A binder at this site on a 3'-5' exonuclease domain-containing protein from Lolium must reconcile different kinds of chemistry. The target's strands present backbone groups that need hydrogen-bond partners, while nearby helices and loops mix nonpolar side chains with charged ones that are costly to remove from water.

Target sequence: MVNLARTLDFPRSEVYYDVMEKMNFKVVGLDCEFSDPRKGNQRAAVLQLSVAQHTLVFHIVHVDEVPQLLIDFLADKNIRFYDTAIHNDVNMLHTYGIIIPSAINLQQILQNPIPNKQTPSLYDLVNHYIGTSLEKKKMFSYKKNKPPKTVNELEEEALIFGWGDFPLSHKQLQYAALDARLGFELGRRHF

Starting binder: MRILAFFADESEDEDGNLSARLVTVGEDDDGNIHTFVQRYSTADDDIDDDDALFLELLRDLLNR

Here is the predicted structure of the unmutated complex.
Amino acid sequence: MVNLARTLDFPRSEVYYDVMEKMNFKVVGLDCEFSDPRKGNQRAAVLQLSVAQHTLVFHIVHVDEVPQLLIDFLADKNIRFYDTAIHNDVNMLHTYGIIIPSAINLQQILQNPIPNKQTPSLYDLVNHYIGTSLEKKKMFSYKKNKPPKTVNELEEEALIFGWGDFPLSHKQLQYAALDARLGFELGRRHF
Amino acid sequence: MRILAFFADESEDEDGNLSARLVTVGEDDDGNIHTFVQRYSTADDDIDDDDALFLELLRDLLNR
Repeated sequence: MVNLARTLDFPRSEVYYDVMEKMNFKVVGLDCEFSDPRKGNQRAAVLQLSVAQHTLVFHIVHVDEVPQLLIDFLADKNIRFYDTAIHNDVNMLHTYGIIIPSAINLQQILQNPIPNKQTPSLYDLVNHYIGTSLEKKKMFSYKKNKPPKTVNELEEEALIFGWGDFPLSHKQLQYAALDARLGFELGRRHF
Repeated sequence: MRILAFFADESEDEDGNLSARLVTVGEDDDGNIHTFVQRYSTADDDIDDDDALFLELLRDLLNR
């Protein structure tokens, strides 16, 4: 990656289009993380886009300007963008000048697999429809064999409220990338 | 002023070992580009437990 920052023209968009052509359909996993609502008006802080093994995690709240190629990619009416609660993401991204015409809510197109829960989580949908056994707490919270509790509490708080803080931690990057990848995997399997 | 992008790329070698690459890219006030790459693989003997769990989950996901 020789030219990335000036070029959020986005050499990865060629990869995304190449993969989508090979798959014979245009599907992208989309997710957002949001800034701390206790520290002012909440904004989309992180935008993630996933196609197969490739995920962009973009710290949108910290850029001076959203790259035009990214805006154009998101505005492509022929690309289906999948997420849970994607209406929230689209609304929050609007303040950056981003419009996503083909945003599809996984919770609306997939039957809710969880009795007595009004709205299934992304992990609920993935576990039911793909057959995984994902547990967000086991993957991204304190492990019982690691000390001390204060460090783990800070990491857990960062996964809730720290998305506006630069730089993102290693766990934040894994968390953000995984969520977008799961949206892609559900999207490609269910249309 | 600063443009920040993170890339998460996954790959699998011919022996079935999964790798992930987390790439952080930023530009300072002088226009200099800074790149930091964190890479880990199921082939690494000293892989951190959290990273190993993440990669094994991806392998499970890919096999379904």

All structures and effects on binding described here come from computation, not experiment. Each step makes one swap in the template, the best design so far.

## Step 1: Phe6Tyr

Phe6Tyr in the binder is expected to raise affinity greatly, and the variant becomes the template. The starting design has no reliable placement on the target. Tyr6, in the first strand, pairs backbone to backbone with target Val57, lies against Val57, His59, Leu168 and Leu173, and hydrogen-bonds to the Leu168 backbone. The added hydroxyl plausibly anchors the ring.

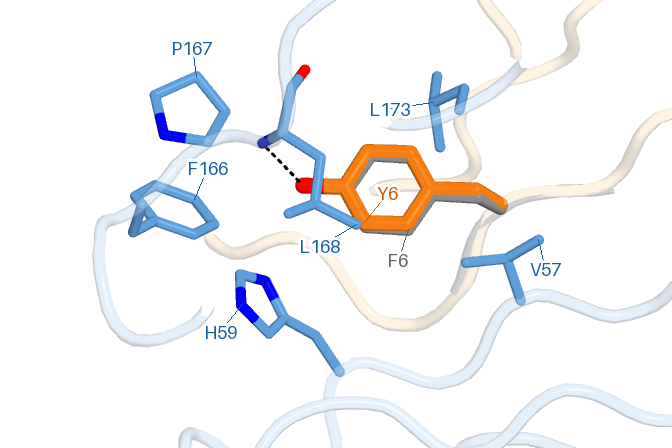
Phe6Tyr, with the old side chain gray, the new one orange, and target residues including Val57, His59, Leu168 and Leu173 blue. The close-ups each come from a single predicted structure, whose polar contacts are dashed; only those that persist from model to model count as bonds in the text.

## Step 2: Asp51Tyr

Relative to the template, Asp51Tyr is predicted to bind far worse. Asp51, in the binder's helix, hydrogen-bonds to target His170 and Gln174, whereas the variant cannot be placed with confidence. A bulky ring may fit this polar spot poorly.

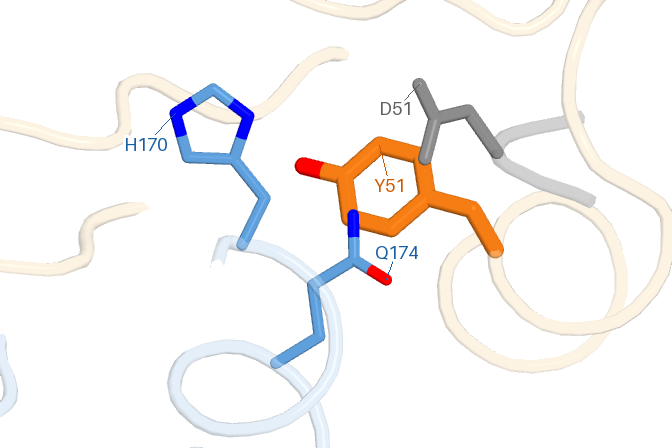
Asp51Tyr beside target His170 and Gln174.

## Step 3: Asp51Ser

Asp51Ser seems to diminish modelled affinity and is set aside. Serine keeps the hydrogen bonds to target His170 and Gln174, but binder Leu57 loses contact with target Met139. That loss, or the missing negative charge, may account for the decline.

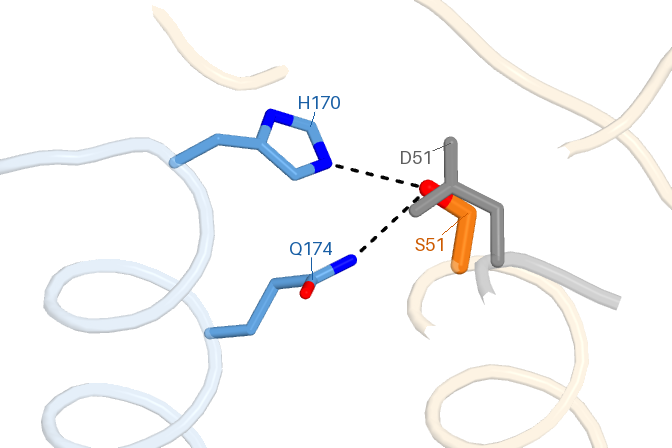
Asp51Ser beside target His170 and Gln174.

## Step 4: Asp51Thr

With Asp51Thr applied, predicted binding is sharply reduced. No dependable pose emerges to show whether the bonds to target His170 and Gln174 survive. Because serine costs less, threonine's branched side chain, often awkward in helices, may add a penalty beyond the lost charge.

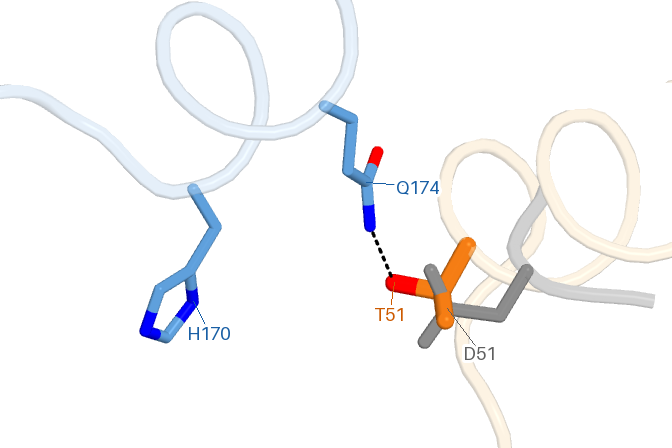
Asp51Thr beside target His170 and Gln174.

## Step 5: Leu53Pro

The Leu53Pro binder is computed to bind much more weakly than the template. Leu53 only grazes target Lys138, yet the variant lacks a credible bound arrangement. Proline has no backbone amide hydrogen and probably disrupts the binder's helix.

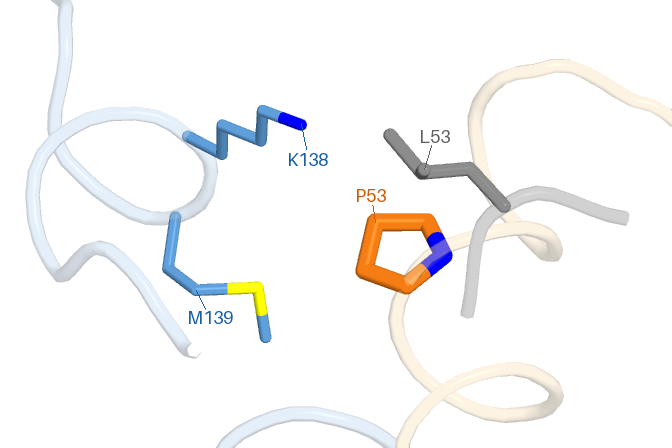
Leu53Pro with target Lys138 and Met139.

## Step 6: Glu10Ser

Glu10Ser in the first strand is expected to lower affinity substantially. Backbone pairing with target Gln53 persists, but the salt bridge to target Arg181 becomes an ordinary hydrogen bond. A short, neutral side chain appears to be a poor substitute for the carboxylate.

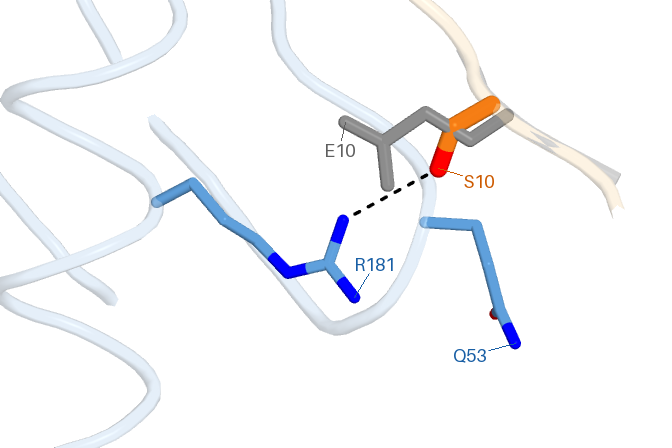
Glu10Ser with target Gln53 and Arg181.

## Step 7: Leu61Arg

Compared with the template, Leu61Arg is predicted to bind far worse. From the helix, Leu61 nestles among target Ile130, Thr132, Leu182 and Glu185; with arginine, the binder's position becomes uncertain. Burying a charge in this partly nonpolar patch is likely costly, even with Glu185 nearby.

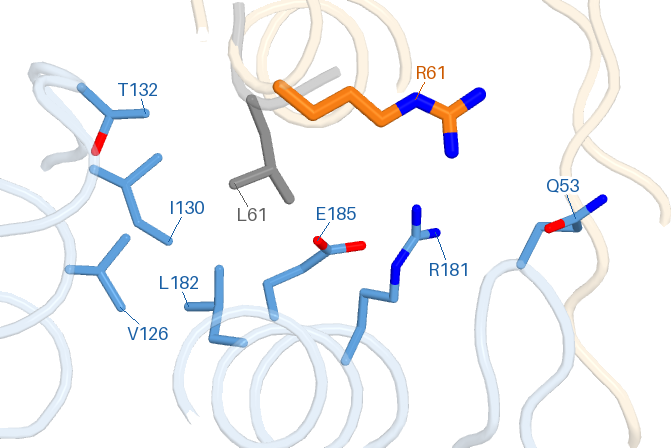
Leu61Arg laid onto the template's pose, with target residues including Ile130, Thr132, Leu182 and Glu185.

## Step 8: Ile3Tyr

Ile3Tyr seems to diminish computed affinity greatly. Ile3, early in the first strand, rests on target Phe166, while tyrosine finds no consistent partner. Binder Leu4 gains backbone pairing with target His59, but binder Leu22 leaves target Leu173. The lost nonpolar packing may outweigh the new bond.

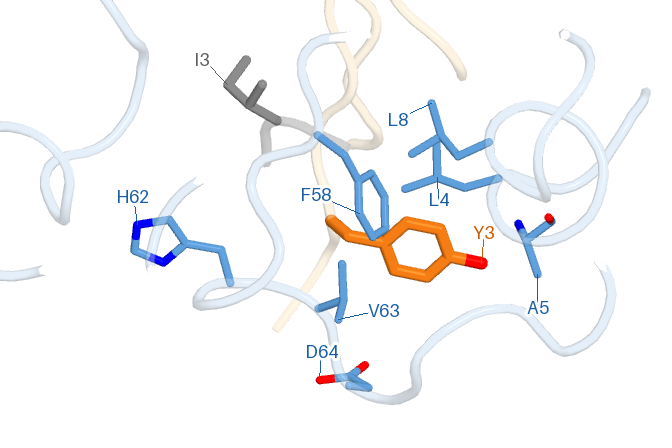
Ile3Tyr, with the old binder laid onto the new pose, near target residues including Phe58, His62 and Val63.

## Step 9: Asp9Ser

With Asp9Ser in the first strand, binding is expected to fall steeply. A salt bridge to target Arg12 gives way to glancing contact with Gln53 and His54. Binder Leu4 pairs with target His59, but binder Gln38 and Leu57 lose target His170 and Met139, respectively. Charge pairing again appears important, and the template still carries only Phe6Tyr.

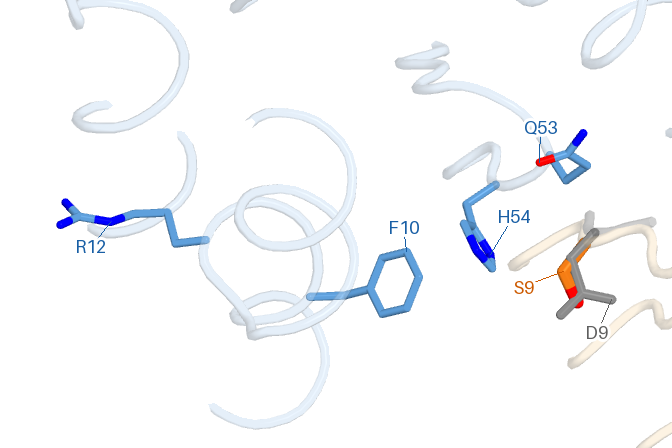
Asp9Ser with target Phe10, Arg12, Gln53 and His54.

## Step 10: Ala8Leu

The Ala8Leu binder is modelled as binding more strongly and becomes the template. Either residue pairs with the backbone of target Thr55, so local contacts do not explain the gain. Elsewhere, binder Arg2 bonds to the target His62 backbone, Ile3 reaches target Pro167, and Leu4 pairs with target His59. Binder Leu22 loses target His170 and Leu173, and binder Gln38 its bond to His170. The larger side chain may reseat the first strand.

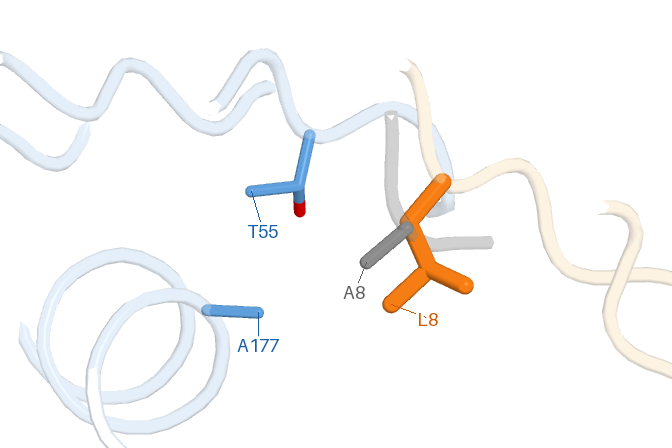
Ala8Leu with target Thr55 and Ala177.

## Step 11: Asp51Ser with Leu8 present

Relative to the new template, Asp51Ser is predicted to bind about equally well, and aspartate stays. Serine bonds to target Gln174 but releases His170. Binder Glu10, Leu22 and Phe54 gain packing against target Arg181, Leu173 and Leu178, respectively, which may compensate. The cost of this swap apparently depends on the rest of the interface.

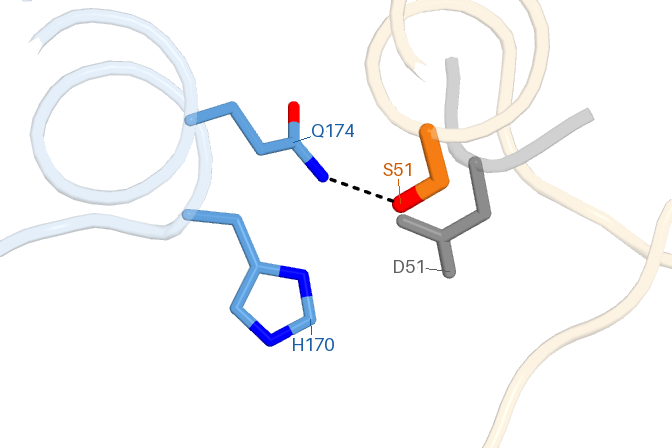
Asp51Ser with target His170 and Gln174.

## Step 12: Leu62Arg

Leu62Arg seems to enhance modelled affinity and is carried forward. Near the helix end, Leu62 merely brushes target Arg181 and Glu185. Arg62 lies against target Gln53 and forms a backbone hydrogen bond to target Arg188, though it approaches the like charge of Arg181. Binder Asp9 gains packing with target His54, and Glu10 adds hydrogen bonds to Gln53, while binder Leu57 loses target Met139. The richer polar network may outweigh the repulsion.

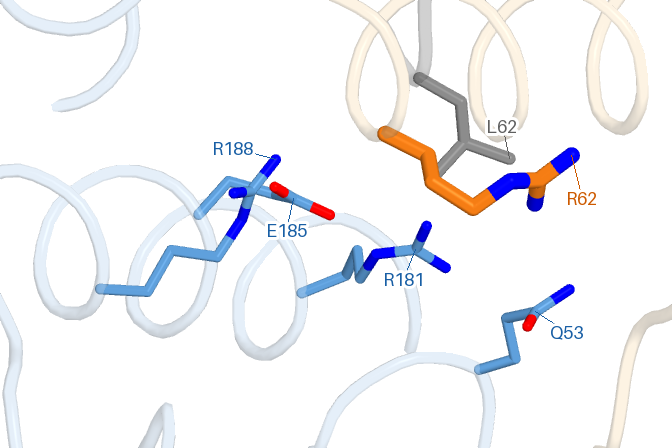
Leu62Arg with target Gln53, Arg181, Glu185 and Arg188.

## Step 13: Leu22Ser

With Leu22Ser in the second strand, predicted binding is greatly reduced. In this template Leu22 leans on target Leu173, which serine scarcely reaches. Other contacts shift: binder Tyr40 engages target His170 and Gln174, while binder Ala5 and Asp9 lose packing with target Phe58 and His54. Leucine's nonpolar bulk probably helps seat the sheet.

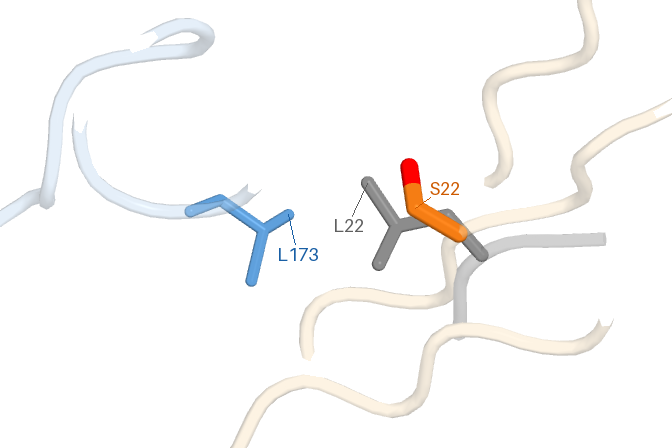
Leu22Ser beside target Leu173.

## Step 14: Leu8Asn

The Leu8Asn binder is computed to bind more weakly than the template. Backbone pairing with target Thr55 remains. Binder Tyr40 and Arg64 gain hydrogen bonds, but binder Asp9, Glu10 and Arg64 give up some contact with target His54, Gln53 and Gly131. Since leucine outranks both alanine and asparagine, a larger nonpolar residue may support this strand better.

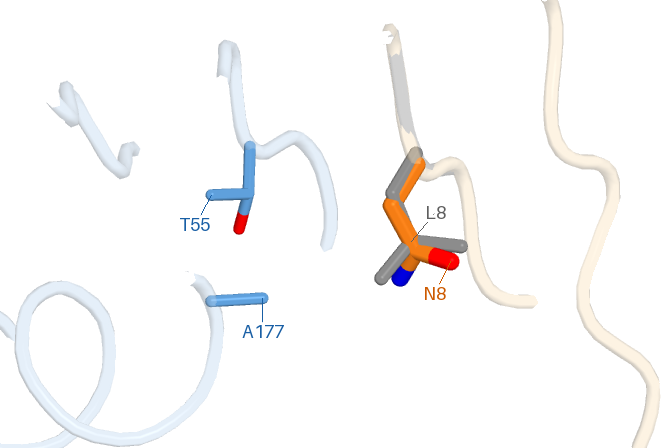
Leu8Asn with target Thr55 and Ala177.

## Step 15: Phe7Val

Phe7Val is expected to leave affinity roughly intact, and the template is unchanged. Phe7 contacts target Leu8, Arg12 and Leu56, whereas valine keeps only Arg12. The ring's extra contacts may contribute little, or valine's preference for strands may offset their loss.

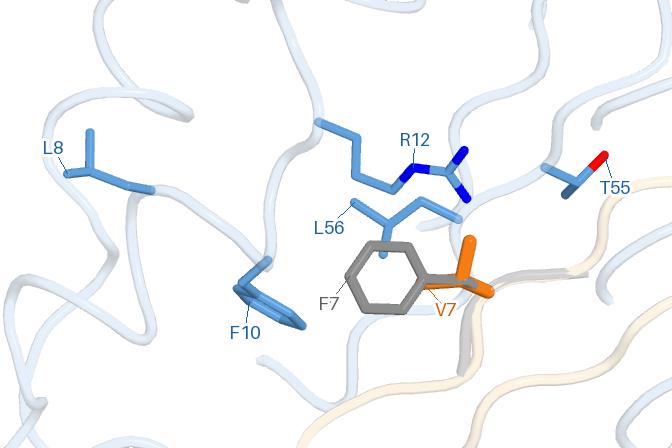
Phe7Val with target residues including Leu8, Arg12 and Leu56.

## Step 16: Tyr6Leu

Against the template, Tyr6Leu is predicted to bind far worse. Leucine retains backbone pairing with target Val57 and contact with Leu173, but forfeits packing against Val57, His59 and Leu168, along with the Leu168 hydrogen bond. Binder Ile3, Ala5 and Glu10 also lose contacts. Phenylalanine fares poorly here too, suggesting that nonpolar bulk alone is insufficient.

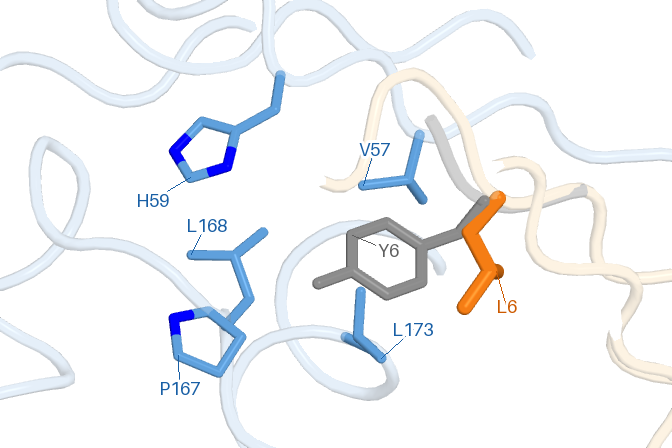
Tyr6Leu with target Val57, His59, Pro167, Leu168 and Leu173.

## What the target favors

The highest-ranked design combines Phe6Tyr, Ala8Leu and Leu62Arg, and is predicted to bind far better than the start.

Final binder: MRILAYFLDESEDEDGNLSARLVTVGEDDDGNIHTFVQRYSTADDDIDDDDALFLELLRDLRNR

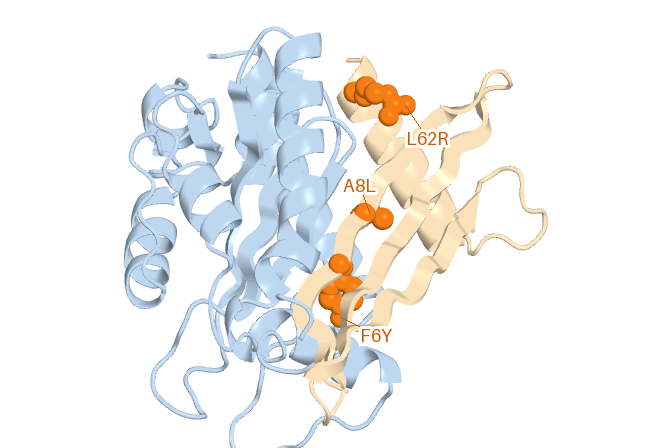
The final complex, with the target pale blue, the binder pale orange, and binder Tyr6, Leu8 and Arg62 as orange spheres.

The predictions favor a binder strand paired with the backbone of target Gln53, Thr55, Val57 and His59. Along that strand they prefer isoleucine at position 3 against target Phe166, tyrosine at 6 bonded to target Leu168, leucine at 8, and acidic residues at 9 and 10 facing target Arg12 and Arg181. Position 7 accepts phenylalanine or valine.

Beyond this strand, they favor leucines at 22 and 61 against nonpolar target surface, and arginine at 62 beside target Gln53. Position 51 suits aspartate, facing target His170 and Gln174, with serine tolerated only in the Leu8-bearing template. They disfavor tyrosine at 3, tyrosine or threonine at 51, polar replacements for the leucines at 8, 22 and 61, loss of the acidic charges at 9 and 10, and proline within the helix.